# Mutating a nanobody against FeoA

The target is ferrous iron transport protein A (FeoA): MIKKLSELKSGEQGTLSSYGTGGDLELKRHLLGMGFIKGADIEVEKVAPLGDPMQIKVKGYSVCLRKEEARNIDVEV

The starting nanobody, numbered sequentially rather than by an antibody scheme: QVQLQESGGGLVQPGSSLRLSCAASGFTFSSYNMAWVRQAPGKGPEWVSSIYKSGAASWYATSVKGRFSISRDNPSKTLYLQMNSLRPEDSAVYYCARIRPYGPPWDYDYRGQGTQVTVSS

Here is the predicted structure of the unmutated complex.
Amino acid sequence: MIKKLSELKSGEQGTLSSYGTGGDLELKRHLLGMGFIKGADIEVEKVAPLGDPMQIKVKGYSVCLRKEEARNIDVEV
Amino acid sequence: QVQLQESGGGLVQPGSSLRLSCAASGFTFSSYNMAWVRQAPGKGPEWVSSIYKSGAASWYATSVKGRFSISRDNPSKTLYLQMNSLRPEDSAVYYCARIRPYGPPWDYDYRGQGTQVTVSS
Repeated sequence: MIKKLSELKSGEQGTLSSYGTGGDLELKRHLLGMGFIKGADIEVEKVAPLGDPMQIKVKGYSVCLRKEEARNIDVEV
Repeated sequence: QVQLQESGGGLVQPGSSLRLSCAASGFTFSSYNMAWVRQAPGKGPEWVSSIYKSGAASWYATSVKGRFSISRDNPSKTLYLQMNSLRPEDSAVYYCARIRPYGPPWDYDYRGQGTQVTVSS
């Protein structure tokens, strides 16, 4: 099942599937360079009380990402 | 001519908070990703946290996640590191670093002189 990363709640896990075609292209390149790539296992560690930003665990680090950017990322759950 | 000036370090007890600042000048601050790197005596440099040029994303080493928060204010050309729940192992000189555009995320082309953080009872 494919969901947008922005739709996941605290404690949910998935595998990064793809990036959408819109949004900030330079940010996507930087995320890819950090290893936030197709096939990476991710876990949503927490979502701020107002729903933005999200903190996501990846092997070796955590990324804190605004929901507007997370809407452009597909995750297989 | 690129200058990065860190401040806000000090001697504190375990469990305390500190907020580090880094004043940037001599370049277009809002065009660069930035990082905090720390170095304890006798150890190599350790990446702590990075932030995207717009502030839309930030990254944290596992050792500091949930305790440290990186932020930036592009109009004032200032990078911040909020450090909560400090531990003795956080003791180090903390450096503000500029990440080289289009290079790997660990490729720093400039850093400041650092600010000392010491956590001890």

However plausible they look, all the structures and binding effects here are computed, not measured.

## Round 1: tryptophan 59 to valine

Q: Trp59, in the nanobody's CDR2 loop, rests against FeoA's helix residues Leu27, His30, Leu31 and Met34 and strand residues Tyr61 and Val63. What happens when it becomes valine?

A: Predicted affinity decreases sharply, and no reliable binding pose emerges. Valine is hydrophobic, but its short, branched side chain probably cannot reach the surface that tryptophan covers. The starting design remains the running best.

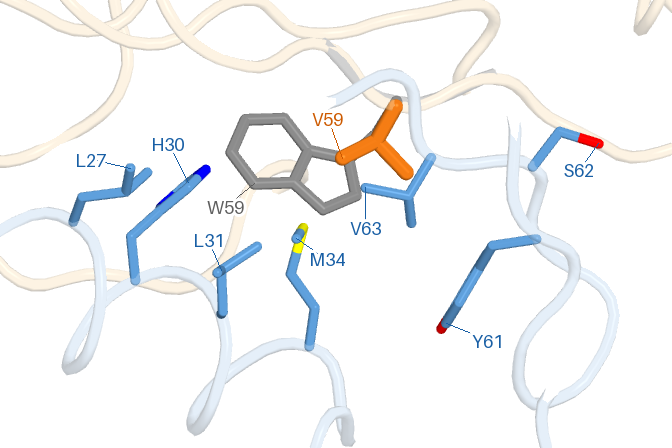
Tryptophan 59 to valine, with the old side chain gray, the new one orange, and FeoA residues including His30, Met34 and Tyr61 blue. Here and below, any dashes link polar atoms that lie close in one sampled model; only those that persist from model to model count as bonds in the text.

## Round 2: serine 58 to glycine

Q: Ser58 in CDR2 forms a backbone-to-backbone hydrogen bond with Cys64 on a FeoA strand. How does glycine fare here?

A: Predicted affinity decreases, and the pose becomes uncertain. Glycine can make the same bond, but its flexibility may make this stretch harder to hold against the target's strand. Serine stays.

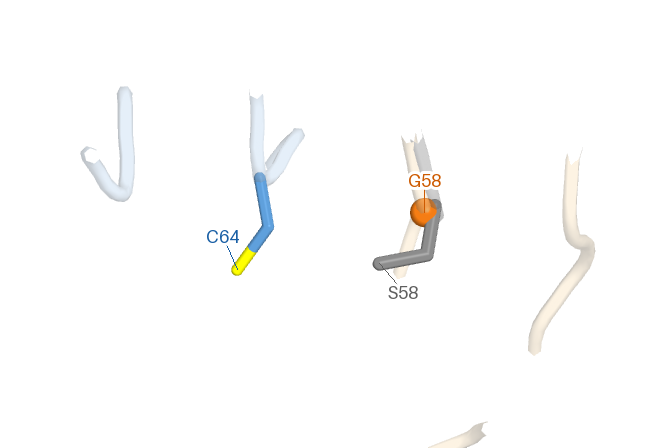
Serine 58 to glycine, beside FeoA's Cys64.

## Round 3: tryptophan 59 to methionine

Q: What if methionine replaces the nanobody's Trp59, which spans FeoA's helix and strand?

A: Predicted affinity is about the same, so the mutation is not kept. Met59 still lies against FeoA's His30, Met34 and Tyr61, though it gives up Leu27, Leu31 and Val63. A long, flexible side chain apparently reaches enough of this patch without an aromatic ring.

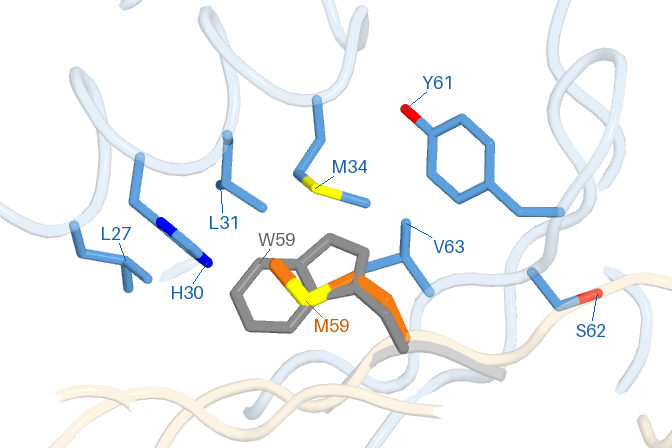
Tryptophan 59 to methionine, among FeoA residues including His30, Met34 and Tyr61.

## Round 4: serine 58 to tyrosine, tryptophan 59 to glutamate

Q: The nanobody's Ser58 bonds to FeoA's Cys64 backbone, and its Trp59 covers the largely hydrophobic patch nearby. What do tyrosine at 58 and glutamate at 59 do together?

A: The pair leaves predicted affinity roughly level, and the running best stands. Tyr58 keeps the backbone bond and also leans on Cys64. Glu59 hydrogen-bonds to FeoA's His30 and contacts Met34, Tyr61 and Val63, while the nanobody's Tyr52 gains contact with His30. Glutamate may be long enough to stand in for tryptophan, though one mutation could be offsetting the other.

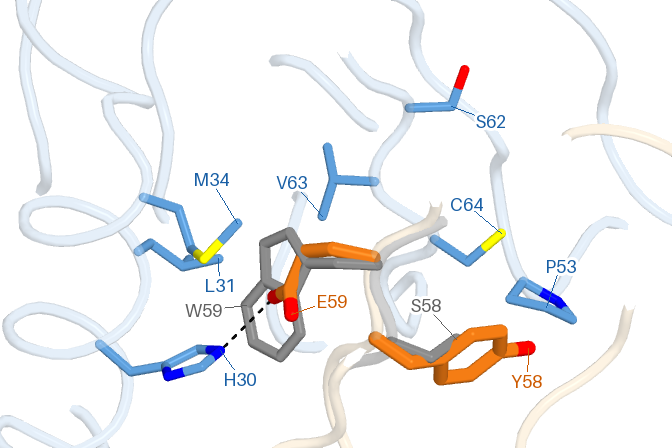
Serine 58 to tyrosine and tryptophan 59 to glutamate, with FeoA residues including His30, Met34 and Cys64.

## Round 5: lysine 53 to serine

Q: Lys53 in CDR2 makes a salt bridge with Glu26 on FeoA's helix. What follows a change to serine?

A: There is a large decrease in predicted affinity, with no dependable pose. Serine is short and neutral, so losing the charge pair is the likely cause. The mutation is dropped.

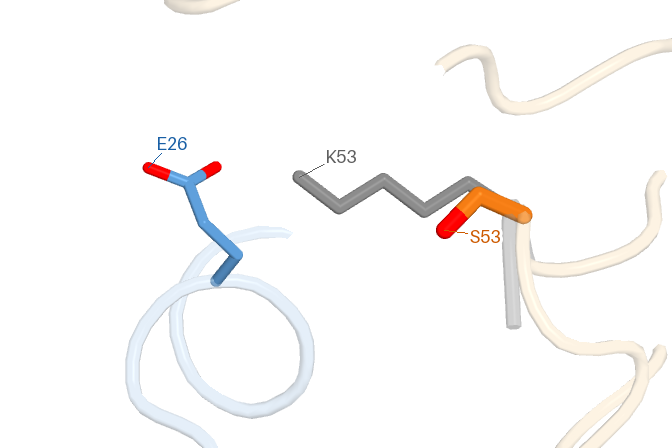
Lysine 53 to serine, near FeoA's Glu26.

## Round 6: lysine 53 to tyrosine

Q: How does the larger tyrosine do in place of Lys53, the nanobody's partner for FeoA's Glu26?

A: Again predicted affinity decreases steeply, and the complex cannot be placed with confidence. Tyrosine offers length and a hydrogen-bond donor, which suggests that the missing ingredient is positive charge. Lysine stays.

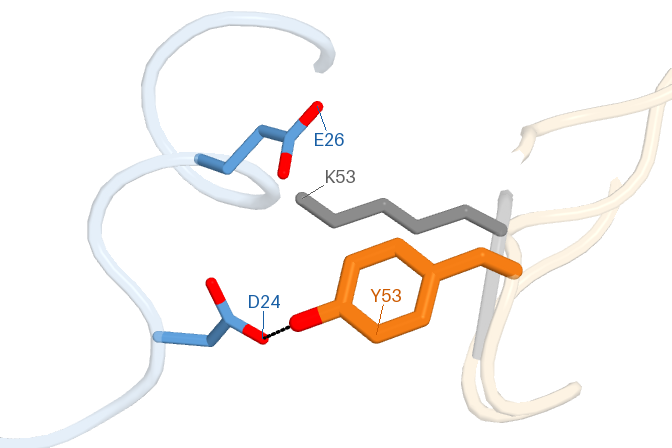
Lysine 53 to tyrosine, with FeoA's Asp24 and Glu26.

## Round 7: glycine 55 to aspartate

Q: Gly55 in CDR2 has no consistent contact with FeoA. What does aspartate do there?

A: Predicted affinity increases greatly, and this design becomes the running best. Asp55 forms a salt bridge with Arg66, a FeoA loop residue whose backbone already bonds to the nanobody's Ala56. The nanobody's Asn33 and Ile99 also settle against FeoA's His30. The gain probably comes from adding a charge pair right beside an existing backbone anchor.

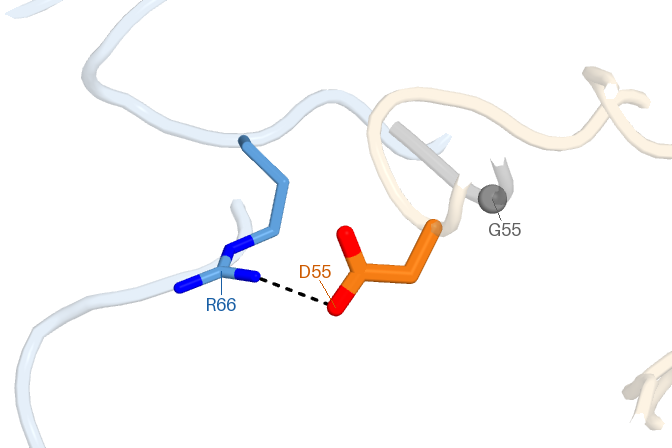
Glycine 55 to aspartate, beside FeoA's Arg66.

## Round 8: lysine 53 to threonine, tryptophan 59 to methionine

Q: With Asp55 in place, the nanobody's Lys53 still pairs with FeoA's Glu26, and its Trp59 still spans helix and strand. What if they become threonine and methionine, respectively?

A: Predicted affinity decreases markedly, no trustworthy pose appears, and both mutations are discarded. Methionine alone makes little difference in the starting design, so the loss of lysine's charge is the likelier culprit.

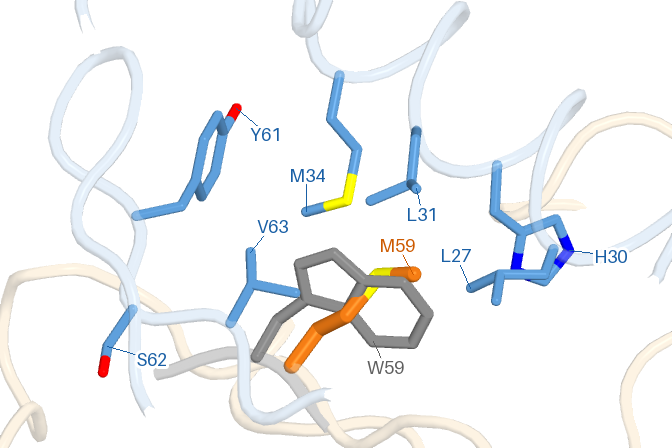
Tryptophan 59 to methionine, one of the paired mutations, with FeoA residues including His30, Met34 and Tyr61.

## Round 9: tyrosine 102 to glutamate

Q: Tyr102, in the CDR3 loop, only grazes FeoA's Arg29. What is the effect of a negatively charged glutamate?

A: Predicted affinity hardly moves, and the running best is unchanged. Glu102 finds no lasting contact with the target. An opposite charge nearby does not guarantee a salt bridge, perhaps because both side chains remain free in water.

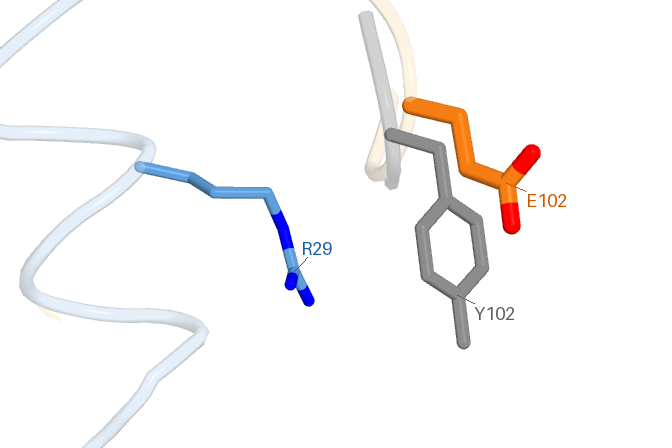
Tyrosine 102 to glutamate, with FeoA's Arg29.

## Round 10: tyrosine 52 to histidine, lysine 53 to tyrosine

Q: Tyr52 in CDR2 nestles against FeoA's Asp24, Glu26 and Leu27, hydrogen-bonding to Asp24 and the Leu27 backbone. Its neighbour Lys53 pairs with Glu26. What comes of histidine at 52 with tyrosine at 53?

A: A steep decrease in predicted affinity follows, without a convincing pose, and neither mutation is kept. Tyrosine at 53 is already costly alone, so histidine's share cannot be separated out.

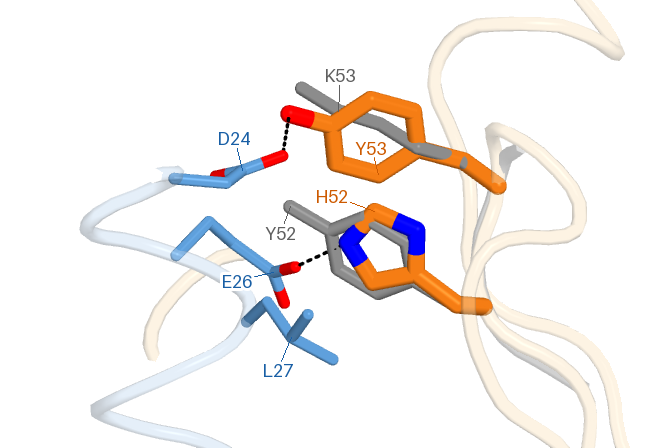
Tyrosine 52 to histidine and lysine 53 to tyrosine, with FeoA's Asp24, Glu26 and Leu27.

## Round 11: serine 58 to threonine

Q: The nanobody's Ser58 holds FeoA's Cys64 backbone to backbone. What does threonine's extra methyl group change?

A: Predicted affinity increases, and Thr58 joins Asp55 in the running best. The backbone bond persists, and the nanobody's Lys65 no longer sits close to the like charge of FeoA's Lys57. Threonine favors an extended backbone, so it may steady the pairing that glycine seems to loosen. Reduced repulsion could also help.

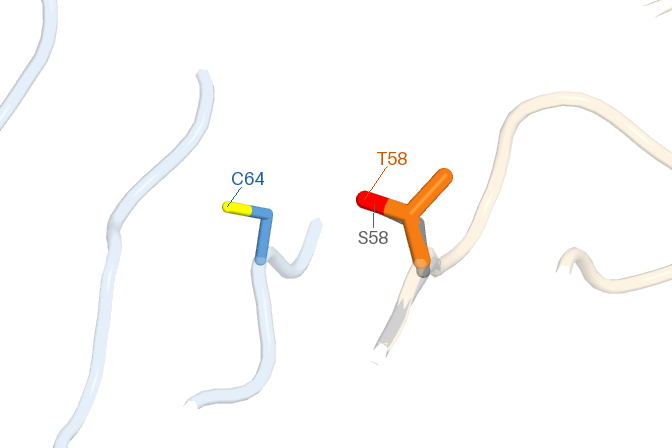
Serine 58 to threonine, beside FeoA's Cys64.

## Round 12: asparagine 33 to serine, proline 104 to glutamate

Q: Asn33 in CDR1 hydrogen-bonds to FeoA's His30, while Pro104 in CDR3 has no regular target contact. How do serine at 33 and glutamate at 104 fare?

A: Together they decrease predicted affinity and are set aside. Ser33 loses the hydrogen bond and only brushes His30, and Glu104 finds no stable partner. The cost could lie in the lost bond, a looser CDR3 without proline, or both.

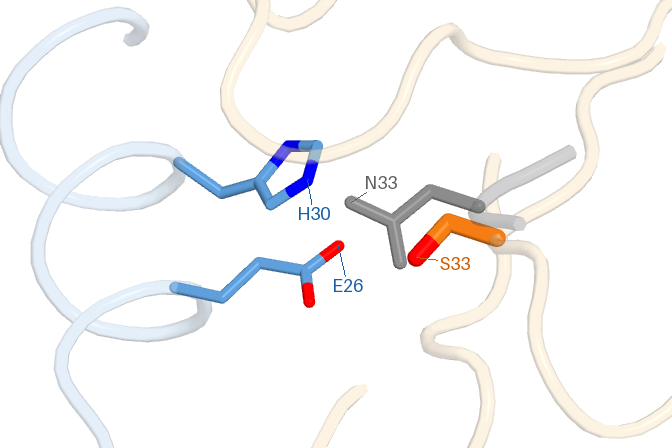
Asparagine 33 to serine, with FeoA's Glu26 and His30.

## Round 13: alanine 57 to leucine

Q: Ala57 in CDR2 makes light contact with FeoA's Leu27, Cys64 and Leu65. What happens with the bulkier leucine?

A: Predicted affinity decreases heavily, and the pose is unresolved. There is probably too little room, so leucine would push the paired backbones apart despite its hydrophobic surroundings. Alanine stays.

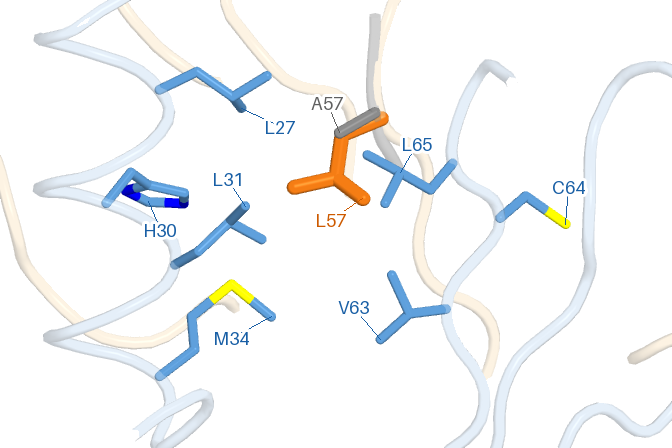
Alanine 57 to leucine, among FeoA residues including Leu27, Cys64 and Leu65.

## Round 14: tyrosine 52 to serine

Q: The nanobody's Tyr52 combines packing and hydrogen bonds around FeoA's Asp24, Glu26 and Leu27. What about serine, which also carries a hydroxyl?

A: The decrease in predicted affinity is large, and no pose can be trusted. Serine presumably holds its hydroxyl too close to the backbone to reach the same partners, and it has no ring to pack. Tyrosine is retained.

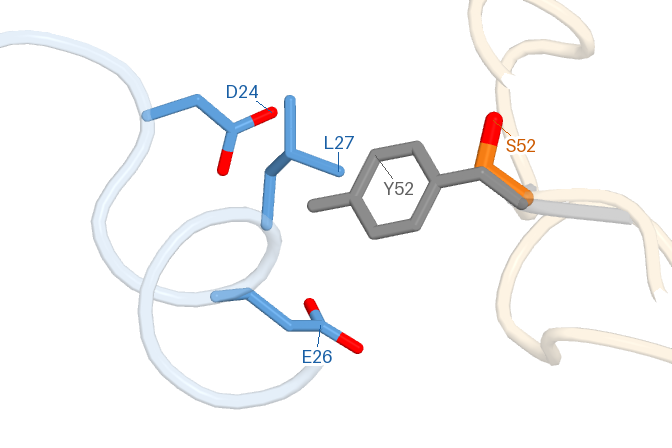
Tyrosine 52 to serine, laid onto the earlier design's pose, with FeoA's Asp24, Glu26 and Leu27.

## Round 15: tyrosine 102 to glycine

Q: The nanobody's Tyr102 just skims FeoA's Arg29. What if glycine removes the side chain altogether?

A: Predicted affinity holds about steady, and the running best stays as it is. Gly102 likewise makes only glancing contact with Arg29, suggesting that the ring contributes little.

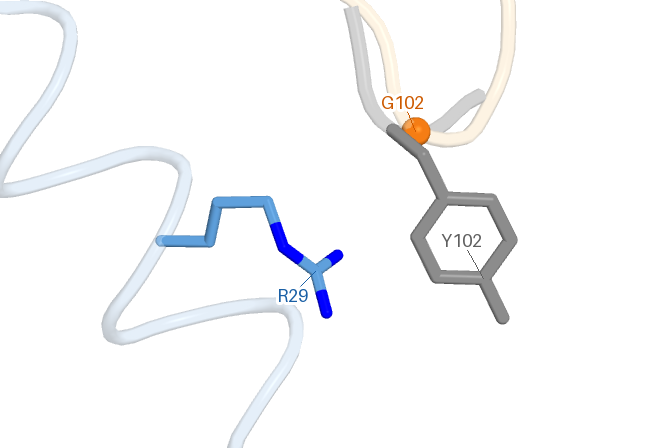
Tyrosine 102 to glycine, near FeoA's Arg29.

## Round 16: tyrosine 52 to isoleucine

Q: How does hydrophobic isoleucine compare with the nanobody's Tyr52, which engages FeoA's Asp24, Glu26 and Leu27?

A: Predicted affinity decreases greatly, so tyrosine stays. Ile52 keeps only the packing against Leu27, with no hydrogen bonds, and the nanobody's Ile99 loses contact with FeoA's His30. This site appears to need tyrosine's reach and polar tip together.

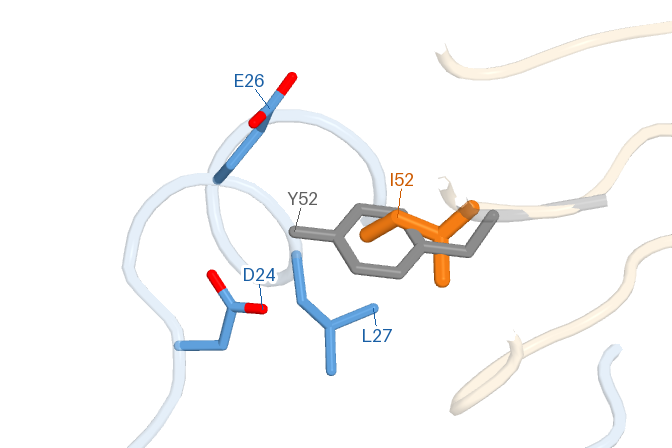
Tyrosine 52 to isoleucine, with FeoA's Asp24, Glu26 and Leu27.

## Round 17: tyrosine 102 to glycine, tryptophan 106 to histidine

Q: In CDR3, Tyr102 and Trp106 make only faint contact with FeoA's Arg29 and Gly33, respectively. What do glycine at 102 and histidine at 106 do together?

A: They increase predicted affinity, and both enter the running best. Gly102 has no persistent contact, but His106 now sits against FeoA's Met34. Since glycine alone changes little in the same design, histidine is the likely source of the gain, perhaps because its smaller ring fits closer to the helix. It may still depend on having Gly102 nearby.

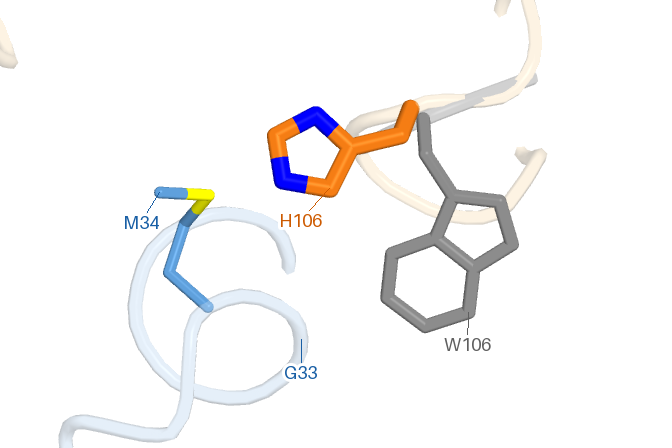
Tryptophan 106 to histidine, with FeoA's Gly33 and Met34.

## Round 18: glycine 102 to lysine

Q: The nanobody's Gly102 has no settled contact with FeoA. What does a positively charged lysine do?

A: There is no appreciable change in predicted affinity, and glycine stays. Lys102 finds no steady partner either, consistent with a position at the margin of the interface.

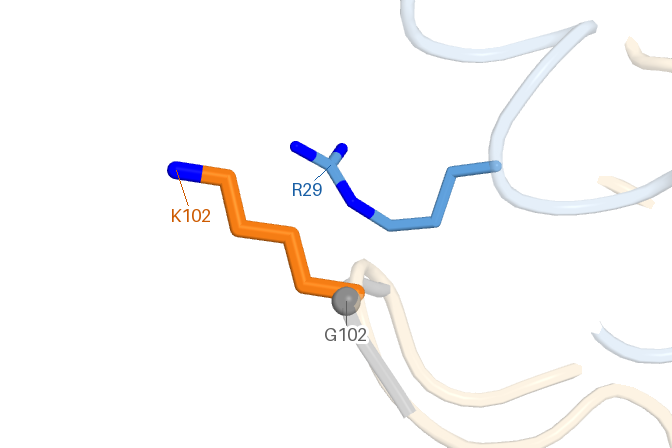
Glycine 102 to lysine, with FeoA's Arg29.

## Round 19: tyrosine 52 to isoleucine, tryptophan 59 to serine

Q: The nanobody's Tyr52 meets FeoA's Asp24, Glu26 and Leu27, and its Trp59 covers the patch around FeoA's Met34. What results from isoleucine at 52 with serine at 59?

A: Predicted affinity decreases sharply, no credible pose remains, and the pair is rejected. Isoleucine could account for this alone. Serine may also be too short, but its effect is not isolated.

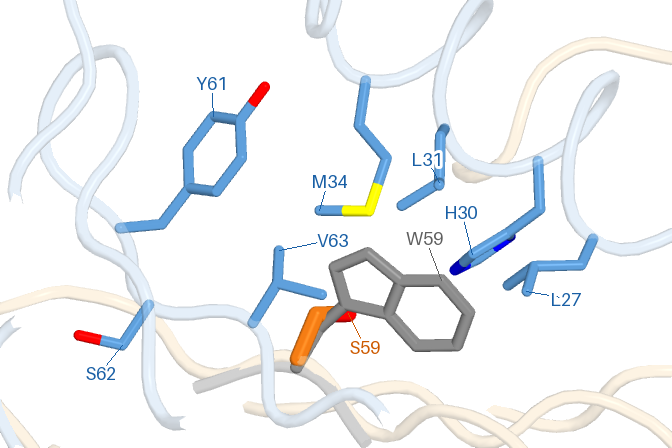
Tryptophan 59 to serine, among FeoA residues including His30, Met34 and Tyr61.

## The resulting nanobody

The best design overall: QVQLQESGGGLVQPGSSLRLSCAASGFTFSSYNMAWVRQAPGKGPEWVSSIYKSDAATWYATSVKGRFSISRDNPSKTLYLQMNSLRPEDSAVYYCARIRPGGPPHDYDYRGQGTQVTVSS

It carries glycine 55 to aspartate, serine 58 to threonine, tyrosine 102 to glycine and tryptophan 106 to histidine. Its predicted affinity is far above the starting design's, and its interface is modelled with confidence.

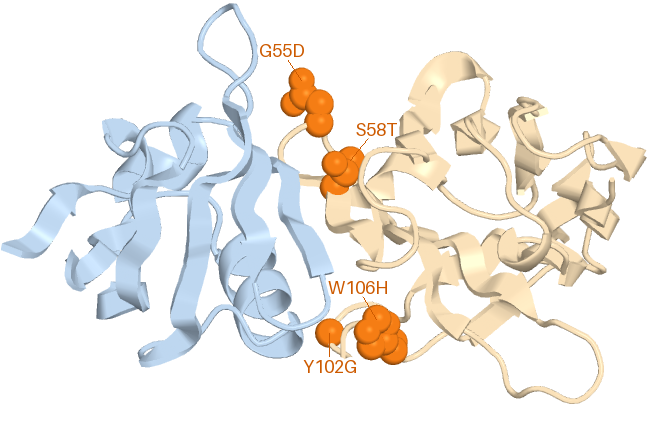
The final complex, with FeoA pale blue, the nanobody pale orange, and the side chains that differ from the start as orange spheres.

## What FeoA wants from a binder

The predictions favor a binder that pairs its backbone with FeoA's: nanobody residues 56, 58 and 60 bond to the target's Arg66, Cys64 and Ser62. Strand-friendly threonine does best at 58, next to a small alanine at 57.

They also favor matched charges, with the nanobody's Lys53 facing FeoA's Glu26 and its Asp55 facing FeoA's Arg66. Position 52 prefers tyrosine, which both packs and hydrogen-bonds near the start of the target's helix. Position 59 seems to need enough reach to meet FeoA's His30, Met34 and Tyr61, which tryptophan and methionine both provide.

In CDR3, histidine is favored at 106, against FeoA's Met34, while 102 tolerates varied chemistry. The nanobody's Ile99 and Pro105 and its framework residues Trp47, Thr62 and Lys65 complete the modelled interface, though their preferences are untested.

The changes to avoid, according to these predictions, are removing the positive charge at 53, trading tyrosine 52 for a smaller residue, adding bulk at 57, placing glycine at 58 and shortening 59 to valine.